Variants of a minibinder against a cyclic nucleotide-binding domain-containing protein

The surface covered by the binder ran along the helical C-terminal stretch of the target, a cyclic nucleotide-binding domain-containing protein, and extended onto a short helix and neighboring loops. The binder was a helical miniprotein of 94 residues. All structures and outcomes were computed rather than measured, so each verdict on binding is a prediction drawn from the score of a modeled interface.

Target sequence: MSIEDDVALLARVPTLRLLGEQALRMLAIGSEQRDFARGDVMFNAGEPADAGYVVQRGSFQITMEDGGFHETVARPGDLIGELALVMPMRRPSTAVALEYSSAVRIARSLFQRVLESDPVAARRLRDEFAARTSQVAHDIIMVGSKLSS

Starting binder sequence: PSFPQRVVRRAQRSDKRGALEYALLYAVGYPDSEETRRKLRELARELLGEDASEEDVEAVVDELLRIKRAYLKKYPDSQQLLGFLAALHERLNQ

A model of the two together, with the target as the first chain:
Amino acid sequence: MSIEDDVALLARVPTLRLLGEQALRMLAIGSEQRDFARGDVMFNAGEPADAGYVVQRGSFQITMEDGGFHETVARPGDLIGELALVMPMRRPSTAVALEYSSAVRIARSLFQRVLESDPVAARRLRDEFAARTSQVAHDIIMVGSKLSS
Amino acid sequence: PSFPQRVVRRAQRSDKRGALEYALLYAVGYPDSEETRRKLRELARELLGEDASEEDVEAVVDELLRIKRAYLKKYPDSQQLLGFLAALHERLNQ
């Protein structure tokens, strides 16, 4: 796979696309491809998380630890473990390859170095996460207030 | 609307919206504890102003907790994720 192919893959992820071409190239250069056979575990719920993964080929089943009934399938262009790129945390889910698969592994330390080198990209990302948390907070108010319920 | 309900509505429409959002995420995302309540009092003062009385602070904290209880009644499995979002919000605003 060429760097250009990796940049194109990363650009399919909406959050990463916000960073711009230079940041995406730095991520592509510093990231690592990982291959998985059917049934291989990418990570188990409860493990310390230090990276996110962008699915390149194949698919992964994502099963939440906390007893939610949410199971999803991650496909090429999906980012697994987005929050792990920006903060230390434990995996809330287990990811298992459903078939022969590959993913681009982006270490949090790499992600941090890229953002430190590109303040514009860092601000775009900060604004995106702020908007997402604001929407959740709005939903909490709408459900939790006497006017909503 | 009650005094604390007016405080929350006003914060939503002002430059204090971010502080309100963090307070709500924190209230919902963490279990009841003295540490959680202490933090909520700090956040309530940000919404009210530094000179707020202890009575007003406690009224706002109680309102945040009422909103939390209503939300978790509807979505009981959400607390862990919302705790992570609260931590993210704090980190991004530092």
């Amino acid at each position: 796979m060429s760097i250009e192919d990796d940049v194109a893959l990363l650009a399919r992820v909406p959050t990463l696309r916000l960073l711009g071409e230079q940041a995406l190239r730095m991520l592509a250069i510093g990231s690592e491809q990982r291959d998985f056979a059917r049934g291989d575990v990418m990570f188990n719920a409860g493990e310390p998380a230090d990276a996110g993964y962008v699915v390149q080929r194949g698919s992964f089943q994502i099963t939440m630890e906390d007893g939610g009934f949410h199971e999803t399938v991650a496909r090429p262009g999906d980012l697994i473990g987005e929050l792990a790129l920006v903060m230390p945390m434990r995996r809330p889910s287990t990811a298992v390859a459903l078939e022969y698969s590959s993913a681009v592994r982006i270490a949090r330390s790499l992600f941090q170095r890229v953002l430190e080198s590109d303040p514009v990209a860092a601000r775009r990302l900060r604004d995106e996460f702020a908007a997402r948390t604001s929407q959740v907070a709005h939903d909490i108010i709408m459900v939790g207030s006497k006017l909503s319920s | 609307p009650s005094f604390p309900q007016r405080v929350v509505r006003r914060a939503q429409r002002s430059d204090k919206r971010g502080a309100l959002e963090y307070a709500l995420l924190y209230a919902v995302g963490y279990p009841d504890s003295e540490e959680t309540r202490r933090k909520l009092r700090e956040l309530a003062r940000e919404l009210l102003g530094e000179d707020a009385s202890e009575e007003d602070v406690e009224a706002v904290v109680d309102e945040l907790l009422r909103i939390k209880r209503a939300y978790l009644k509807k979505y009981p499995d959400s607390q862990q994720l919302l705790g992570f979002l609260a931590a993210l919000h704090e980190r991004l605003n530092q």

Each mutant was made from, and compared with, the working design, meaning the best design up to that point. The starting binder could not be placed on the target with confidence. Residues belong to the binder unless identified as the target's.

(1) Glutamate was put in place of Gln12 in helix 1, which had no assignable contacts. Predicted binding was essentially unchanged, and the swap was not kept. The binder still lacked a reliable placement, so little could be inferred about this position.

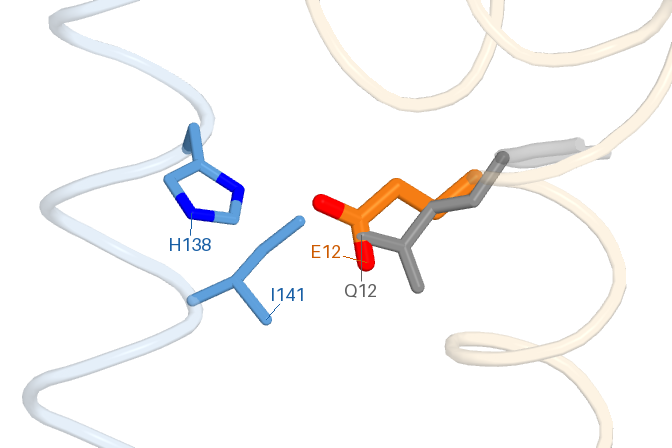
Glutamate in place of Gln12 near target His138 and Ile141, with the old side chain gray, the new one orange and target residues blue. Dashes in these pictures mark polar contacts in a single prediction; the discussion ignores those that don't recur across predictions.

(2) Leucine went in place of Ala87 in helix 5, whose contacts were likewise undefined. The mutant came out behind in the prediction and was dropped. With neither version docked convincingly, no contact could explain the loss.

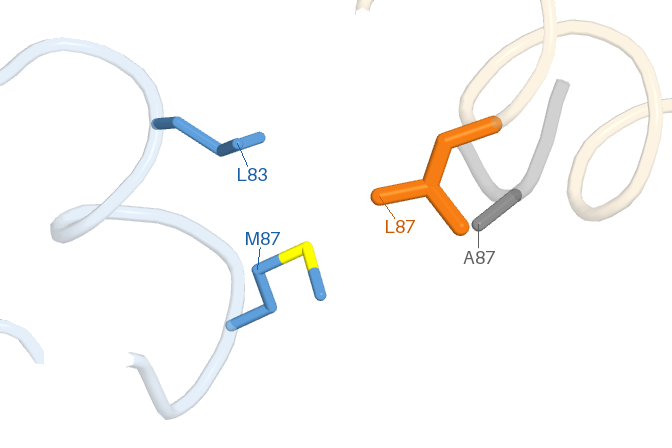
Leucine in place of Ala87, with target Leu83 and Met87.

(3) Glutamine was introduced in place of Phe84, another helix 5 residue without defined partners. This swap was predicted to improve binding, and the mutant became the working design. The binder now took a definite position, with Gln84 grazing target Met87, Met89, Arg90 and Pro92. Such light contact suggested that the benefit lay in removing a ring too bulky to sit against this target loop.

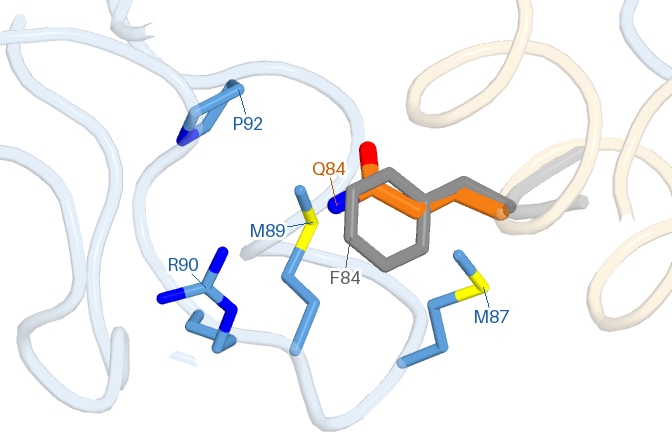
Glutamine in place of Phe84, with target Met87, Met89, Arg90 and Pro92.

(4) Glutamate was tested in place of Gln84, which lightly touched that same loop. The swap was predicted to impair binding, so glutamine stayed. The placement became uncertain again. Since the two side chains are nearly alike in shape, the likely cost was a negative charge beside the target's nonpolar methionines.

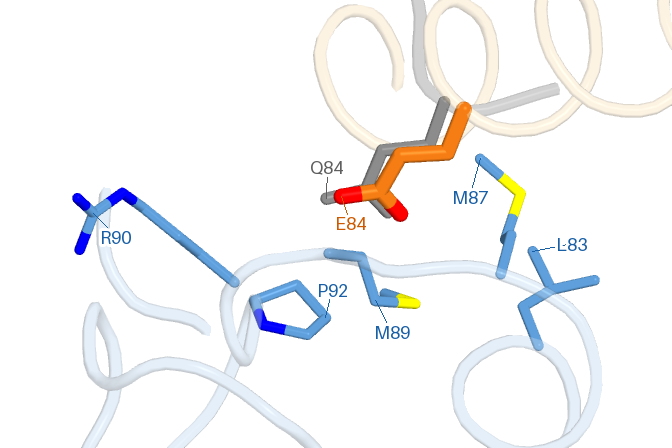
Glutamate in place of Gln84, with target Leu83, Met87, Met89, Arg90 and Pro92.

(5) Glycine went in place of Asp77, a loop residue lying against the similarly charged target Asp66. The prediction stayed about level, and the working design was retained. Gly77 only brushed target Asp66. Leu25 gained contact with target Val136 and Gln84 with target Met89, while Ala70 left target Leu147. Any relief of charge repulsion brought no clear net benefit in this background.

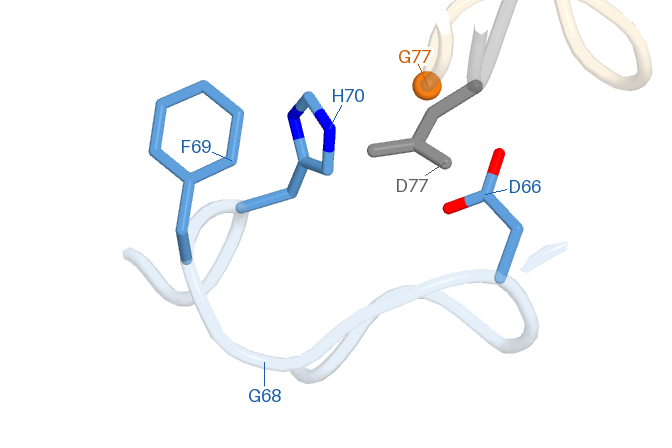
Glycine in place of Asp77, with target Asp66, Gly68, Phe69 and His70.

(6) Proline was put in place of Ile67, which rested on target Ile140 and Gly144 from helix 4. The mutant was far inferior by the score and was rejected. It could no longer be docked reliably. Proline lacks the backbone NH needed for helical hydrogen bonding and probably distorted a helix that faced the target.

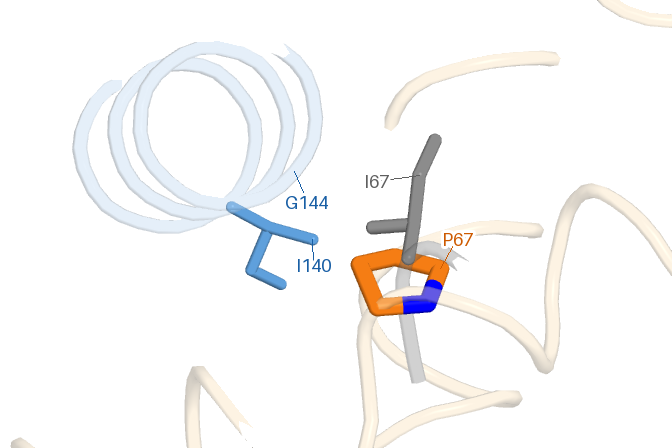
Proline in place of Ile67, with target Ile140 and Gly144.

(7) Tyrosine went in place of Glu63, a helix 4 residue with no persistent target contact. The swap was expected to enhance affinity and was carried forward. Tyr63 formed a hydrogen bond to the backbone of target Gly144, and Arg66 moved its own bond from there to the backbone of target Ser148. Leu25 met target Val136, although Ala70 lost target Leu147 and Lys74 lost target Val143. Tyrosine's longer reach may have helped secure the end of the target helix.

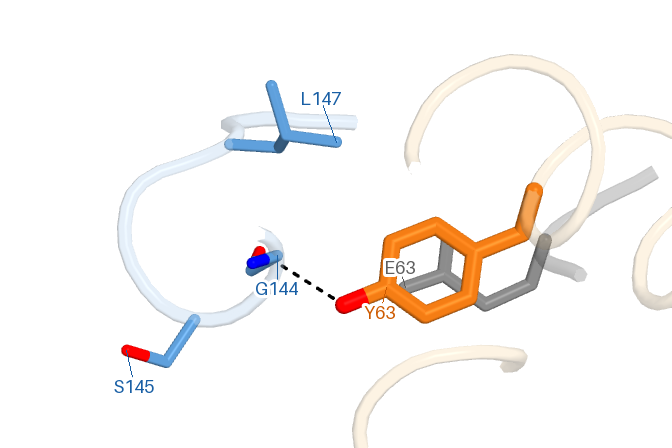
Tyrosine in place of Glu63, with target Gly144, Ser145 and Leu147.

(8) Lysine was tested in place of Leu92, which sat against target Arg126, Phe129 and Ala130 near the end of helix 5. The swap was predicted to weaken binding severely and was discarded. No dependable complex remained, probably because a charged side chain could not substitute for leucine's hydrophobic packing, especially beside a target arginine.

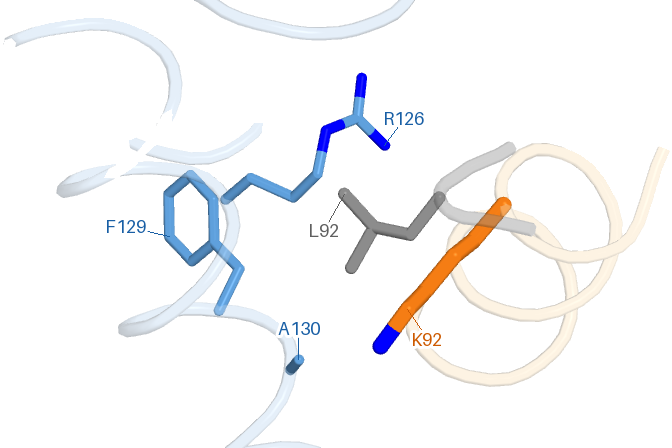
Lysine in place of Leu92, with the mutant laid onto the earlier design's pose beside target Arg126, Phe129 and Ala130.

(9) Leucine went in place of Glu21 in helix 2, which hydrogen-bonded to target Ser134 and lay against both that residue and target Ala137. The mutant was inferior by the score, and glutamate was kept. Leu21 touched only target Ala137. Arg66 also lost its bond to target Ser148, and Leu92 withdrew from target Phe129 and Ala130. Leucine's side chain cannot hydrogen-bond, and losing that link may have loosened the wider fit.

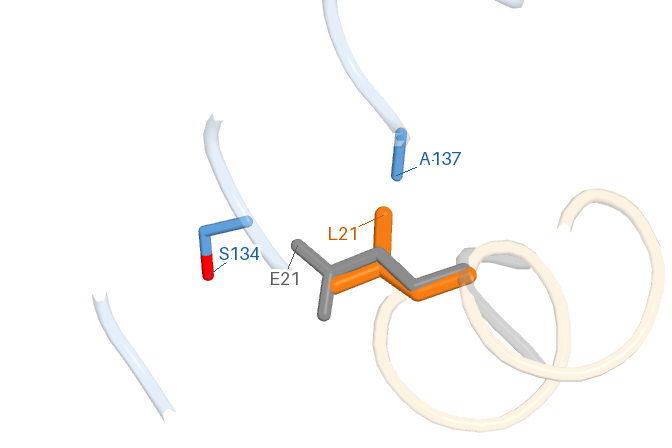
Leucine in place of Glu21, with target Ser134 and Ala137.

(10) Glycine was again put in place of Asp77, now with Tyr63 present. Here the aspartate leaned on target His70 and remained close to target Asp66. The mutant came out ahead in the prediction and became the working design. Gly77 made only glancing contact with target Asp66, so relief of repulsion or a freer loop was a plausible cause. The contacts did not establish why the same swap had been neutral before.

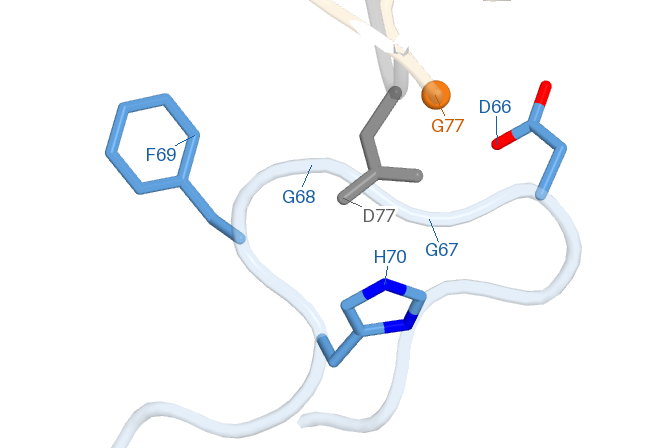
Glycine in place of Asp77, with target Asp66 through His70.

(11) Histidine went in place of Gln80, which met target Pro92 from helix 5. The score did not separate the two designs, and glutamine stayed. His80 lay against the same proline, suggesting that either side chain could supply this contact.

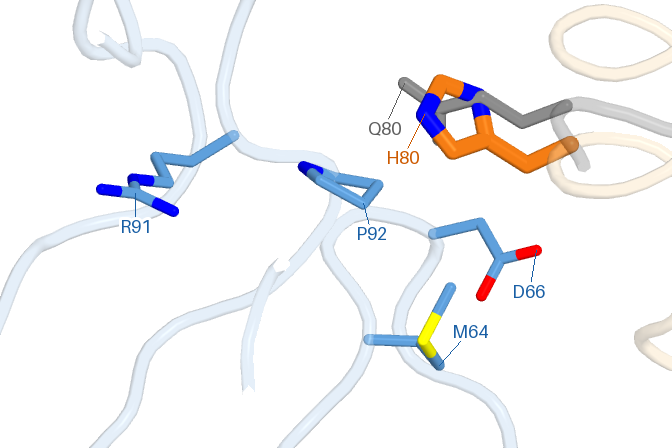
Histidine in place of Gln80, with target Met64, Asp66, Arg91 and Pro92.

(12) Arginine was introduced in place of Glu21, the hydrogen-bond partner of target Ser134 and neighbor of target Ala137. The swap was expected to reduce affinity and was not adopted. Arg21 preserved both the bond and the packing, so the contacts did not explain the decline. Together with the leucine mutant, this suggested that glutamate's size or charge mattered beyond its hydrogen bond.

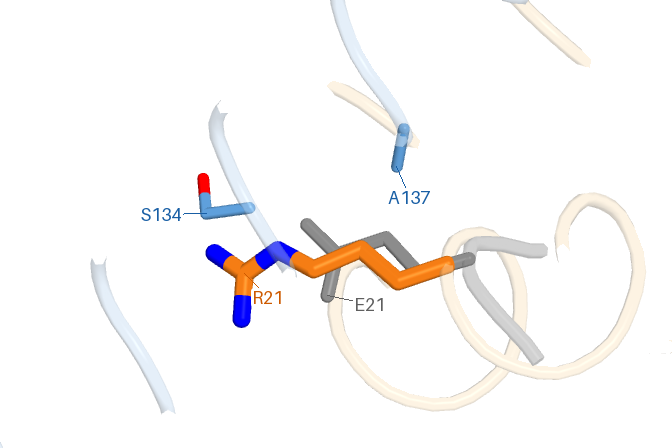
Arginine in place of Glu21, with target Ser134 and Ala137.

(13) This mutant combined arginine in place of Gln5, valine in place of Gly29 and valine in place of Ile67. Gln5 in helix 1 had skimmed the target's C-terminal end, Gly29 in helix 2 had no regular partner, and Ile67 had covered target Ile140 and Gly144. The combination came out far behind in the prediction and was dropped. Arg5 bonded to the backbone of target Gly144 and Leu147, Val29 stayed out of contact, and Val67 kept isoleucine's partners. Leu88 traded target Met87 for target Leu83, and His89 reached target Thr133. Crowding within the binder at position 29 or thinner packing at 67 might have contributed, but no swap was isolated.

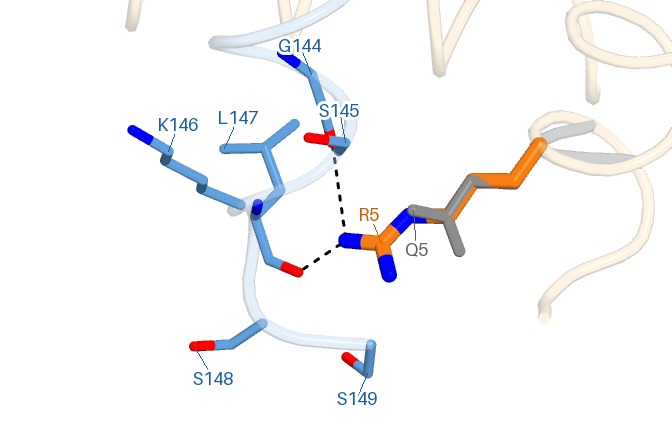
Arginine in place of Gln5, with the old binder laid onto the new pose beside target Gly144 through Ser149.

(14) Valine went in place of Leu82, a helix 5 residue in marginal contact with target Val136 and Ile140. The swap was predicted to strengthen binding and was kept. Val82 touched the same pair just as lightly, but Leu25 gained target Ala137 and His89 gained target Thr133. The effect was probably indirect, with the smaller side chain letting nearby helices settle onto the target.

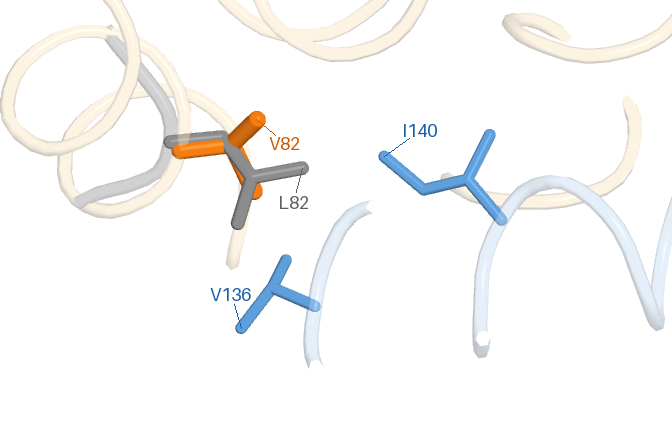
Valine in place of Leu82, with target Val136 and Ile140.

(15) Helix 5 received aspartate in place of Gln80, glutamate in place of Gln84 and alanine in place of Leu88. Gln80 had contacted target Pro92; Gln84, target Met89 and Pro92; and Leu88, target Met87, Phe129 and Thr133. Together the swaps were predicted to impair binding greatly, and none was retained. Asp80 had no stable partner, Glu84 lay on target Leu83 and Met87, and Ala88 kept only target Phe129. Leu25 gained target Thr133, but Tyr63 lost its hydrogen bond and Arg91 released target Val86 and Met87. Charge on a nonpolar patch and the loss of leucine's bulk were both plausible causes, though their shares could not be separated.

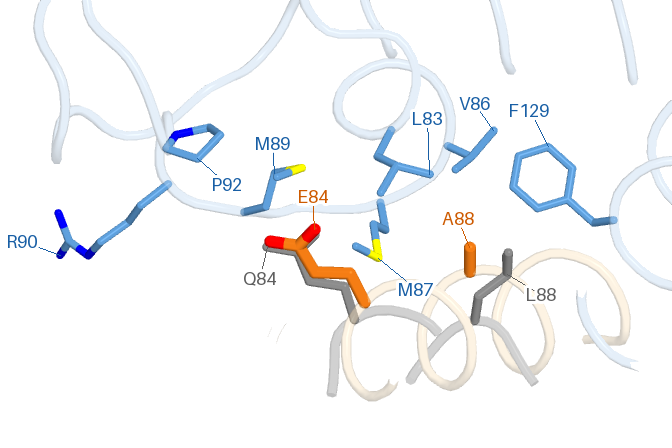
Glutamate in place of Gln84 and alanine in place of Leu88, with target residues including Leu83, Met87, Met89 and Phe129.

(16) This mutant carried histidine in place of Gln5, tyrosine in place of Ile67 and valine in place of Gln84. Gln5 had grazed target Gly144, Ser145 and Leu147, Ile67 had rested on target Ile140 and Gly144, and Gln84 on target Met89 and Pro92. The mutant was superior by the score and became the working design. His5 made no lasting contact, Tyr67 added target Ile141 to the existing partners, and Val84 nestled among target Leu83, Met87 and Met89. Lys74 met target Val143, Leu85 met target Leu83, and Gln80 bonded to the backbone of target Arg90, while Tyr63 lost its hydrogen bond and Ala87 left target Met87. Broader hydrophobic packing at positions 67 and 84 was a likely explanation, but the gain could be assigned only to the set.

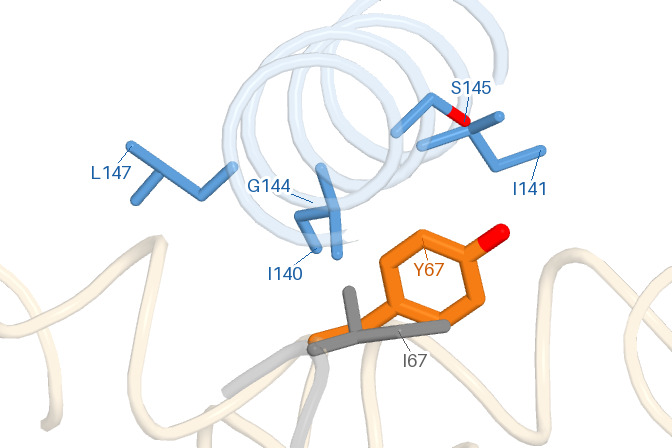
Tyrosine in place of Ile67, with target Ile140, Ile141, Gly144, Ser145 and Leu147.

(17) Glycine went in place of Gln12, with tyrosines in place of Ala70 in helix 4 and His89 in helix 5. The old residues had touched target Ile141, Leu147 and Thr133, respectively. The set was expected to reduce affinity sharply and was rejected. The binder shifted, leaving Gly12 and Tyr70 without regular partners and Tyr89 just reaching target Arg126. Tyr63 gained target Leu147, and Leu88 lost target Thr133. The large rings may not have fitted, and glycine may have destabilized helix 1, but the individual effects were unresolved.

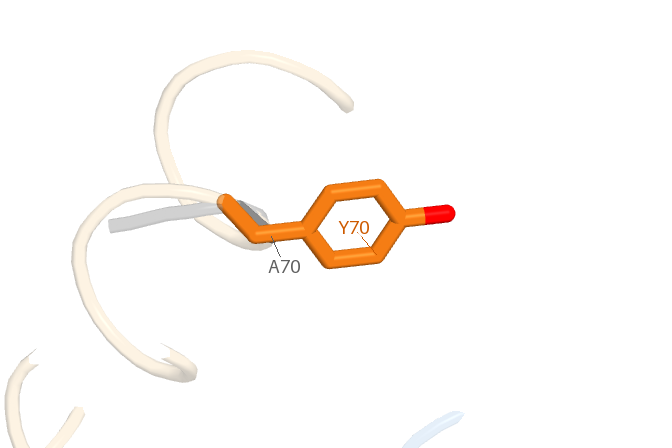
Tyrosine in place of Ala70, with the old binder laid onto the new pose and no target residue near enough to be drawn.

(18) Lysine was put in place of Gln12, which lay against target Ile141. Predicted affinity was about the same, and the working design stood. Lys12 kept that contact, presumably through the hydrocarbon stem that both side chains share.

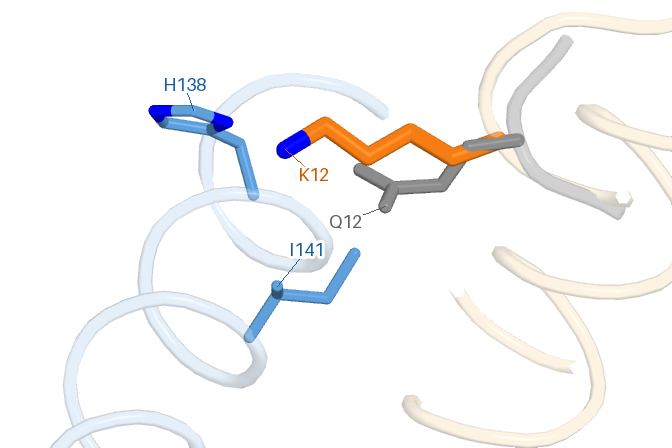
Lysine in place of Gln12, with target His138 and Ile141.

The best design overall was mutant 16, which differed from the start by His5, Tyr63, Tyr67, Gly77, Val82 and Val84. It came out far ahead of the starting binder in the prediction, and its interface was modeled with confidence.

Final binder sequence: PSFPHRVVRRAQRSDKRGALEYALLYAVGYPDSEETRRKLRELARELLGEDASEEDVEAVVDYLLRYKRAYLKKYPGSQQLVGVLAALHERLNQ

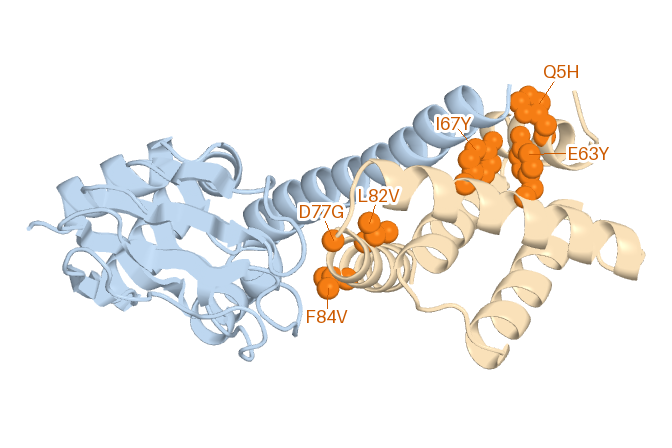
The whole final complex, with the target pale blue, the binder pale orange and side chains that differ from the start as orange spheres.

The predictions favored a binder that covered two largely nonpolar areas with hydrophobic side chains. Along the target's C-terminal helix, Leu24, Leu25, Val28, Tyr67, Ala70 and Tyr71 covered the stretch from target Val136 to Leu147, while Leu85, Leu88, His89 and Leu92 covered the region around target Phe129 and Thr133. On the patch formed by target Leu83, Met87 and Met89, position 84 was best served by a modest, uncharged side chain, with Leu81, Leu85 and Leu88 alongside. Hydrogen bonds from Glu21 to target Ser134, and from Gln80 and Arg91 to the target backbone, completed the interface.

The predictions also preferred glutamate over leucine or arginine at binder position 21, tyrosine over glutamate at 63, valine over leucine at 82 and, once Tyr63 was present, glycine over aspartate at 77. Positions 12 and 80 tolerated some polar alternatives. They disfavored proline at 67, phenylalanine or glutamate at 84, lysine at 92 and, in the poorly placed starting binder, leucine at 87. Shrinking Leu88 or putting tyrosine at 70 or 89 was disfavored only in combination with other swaps, which made those weaker warnings.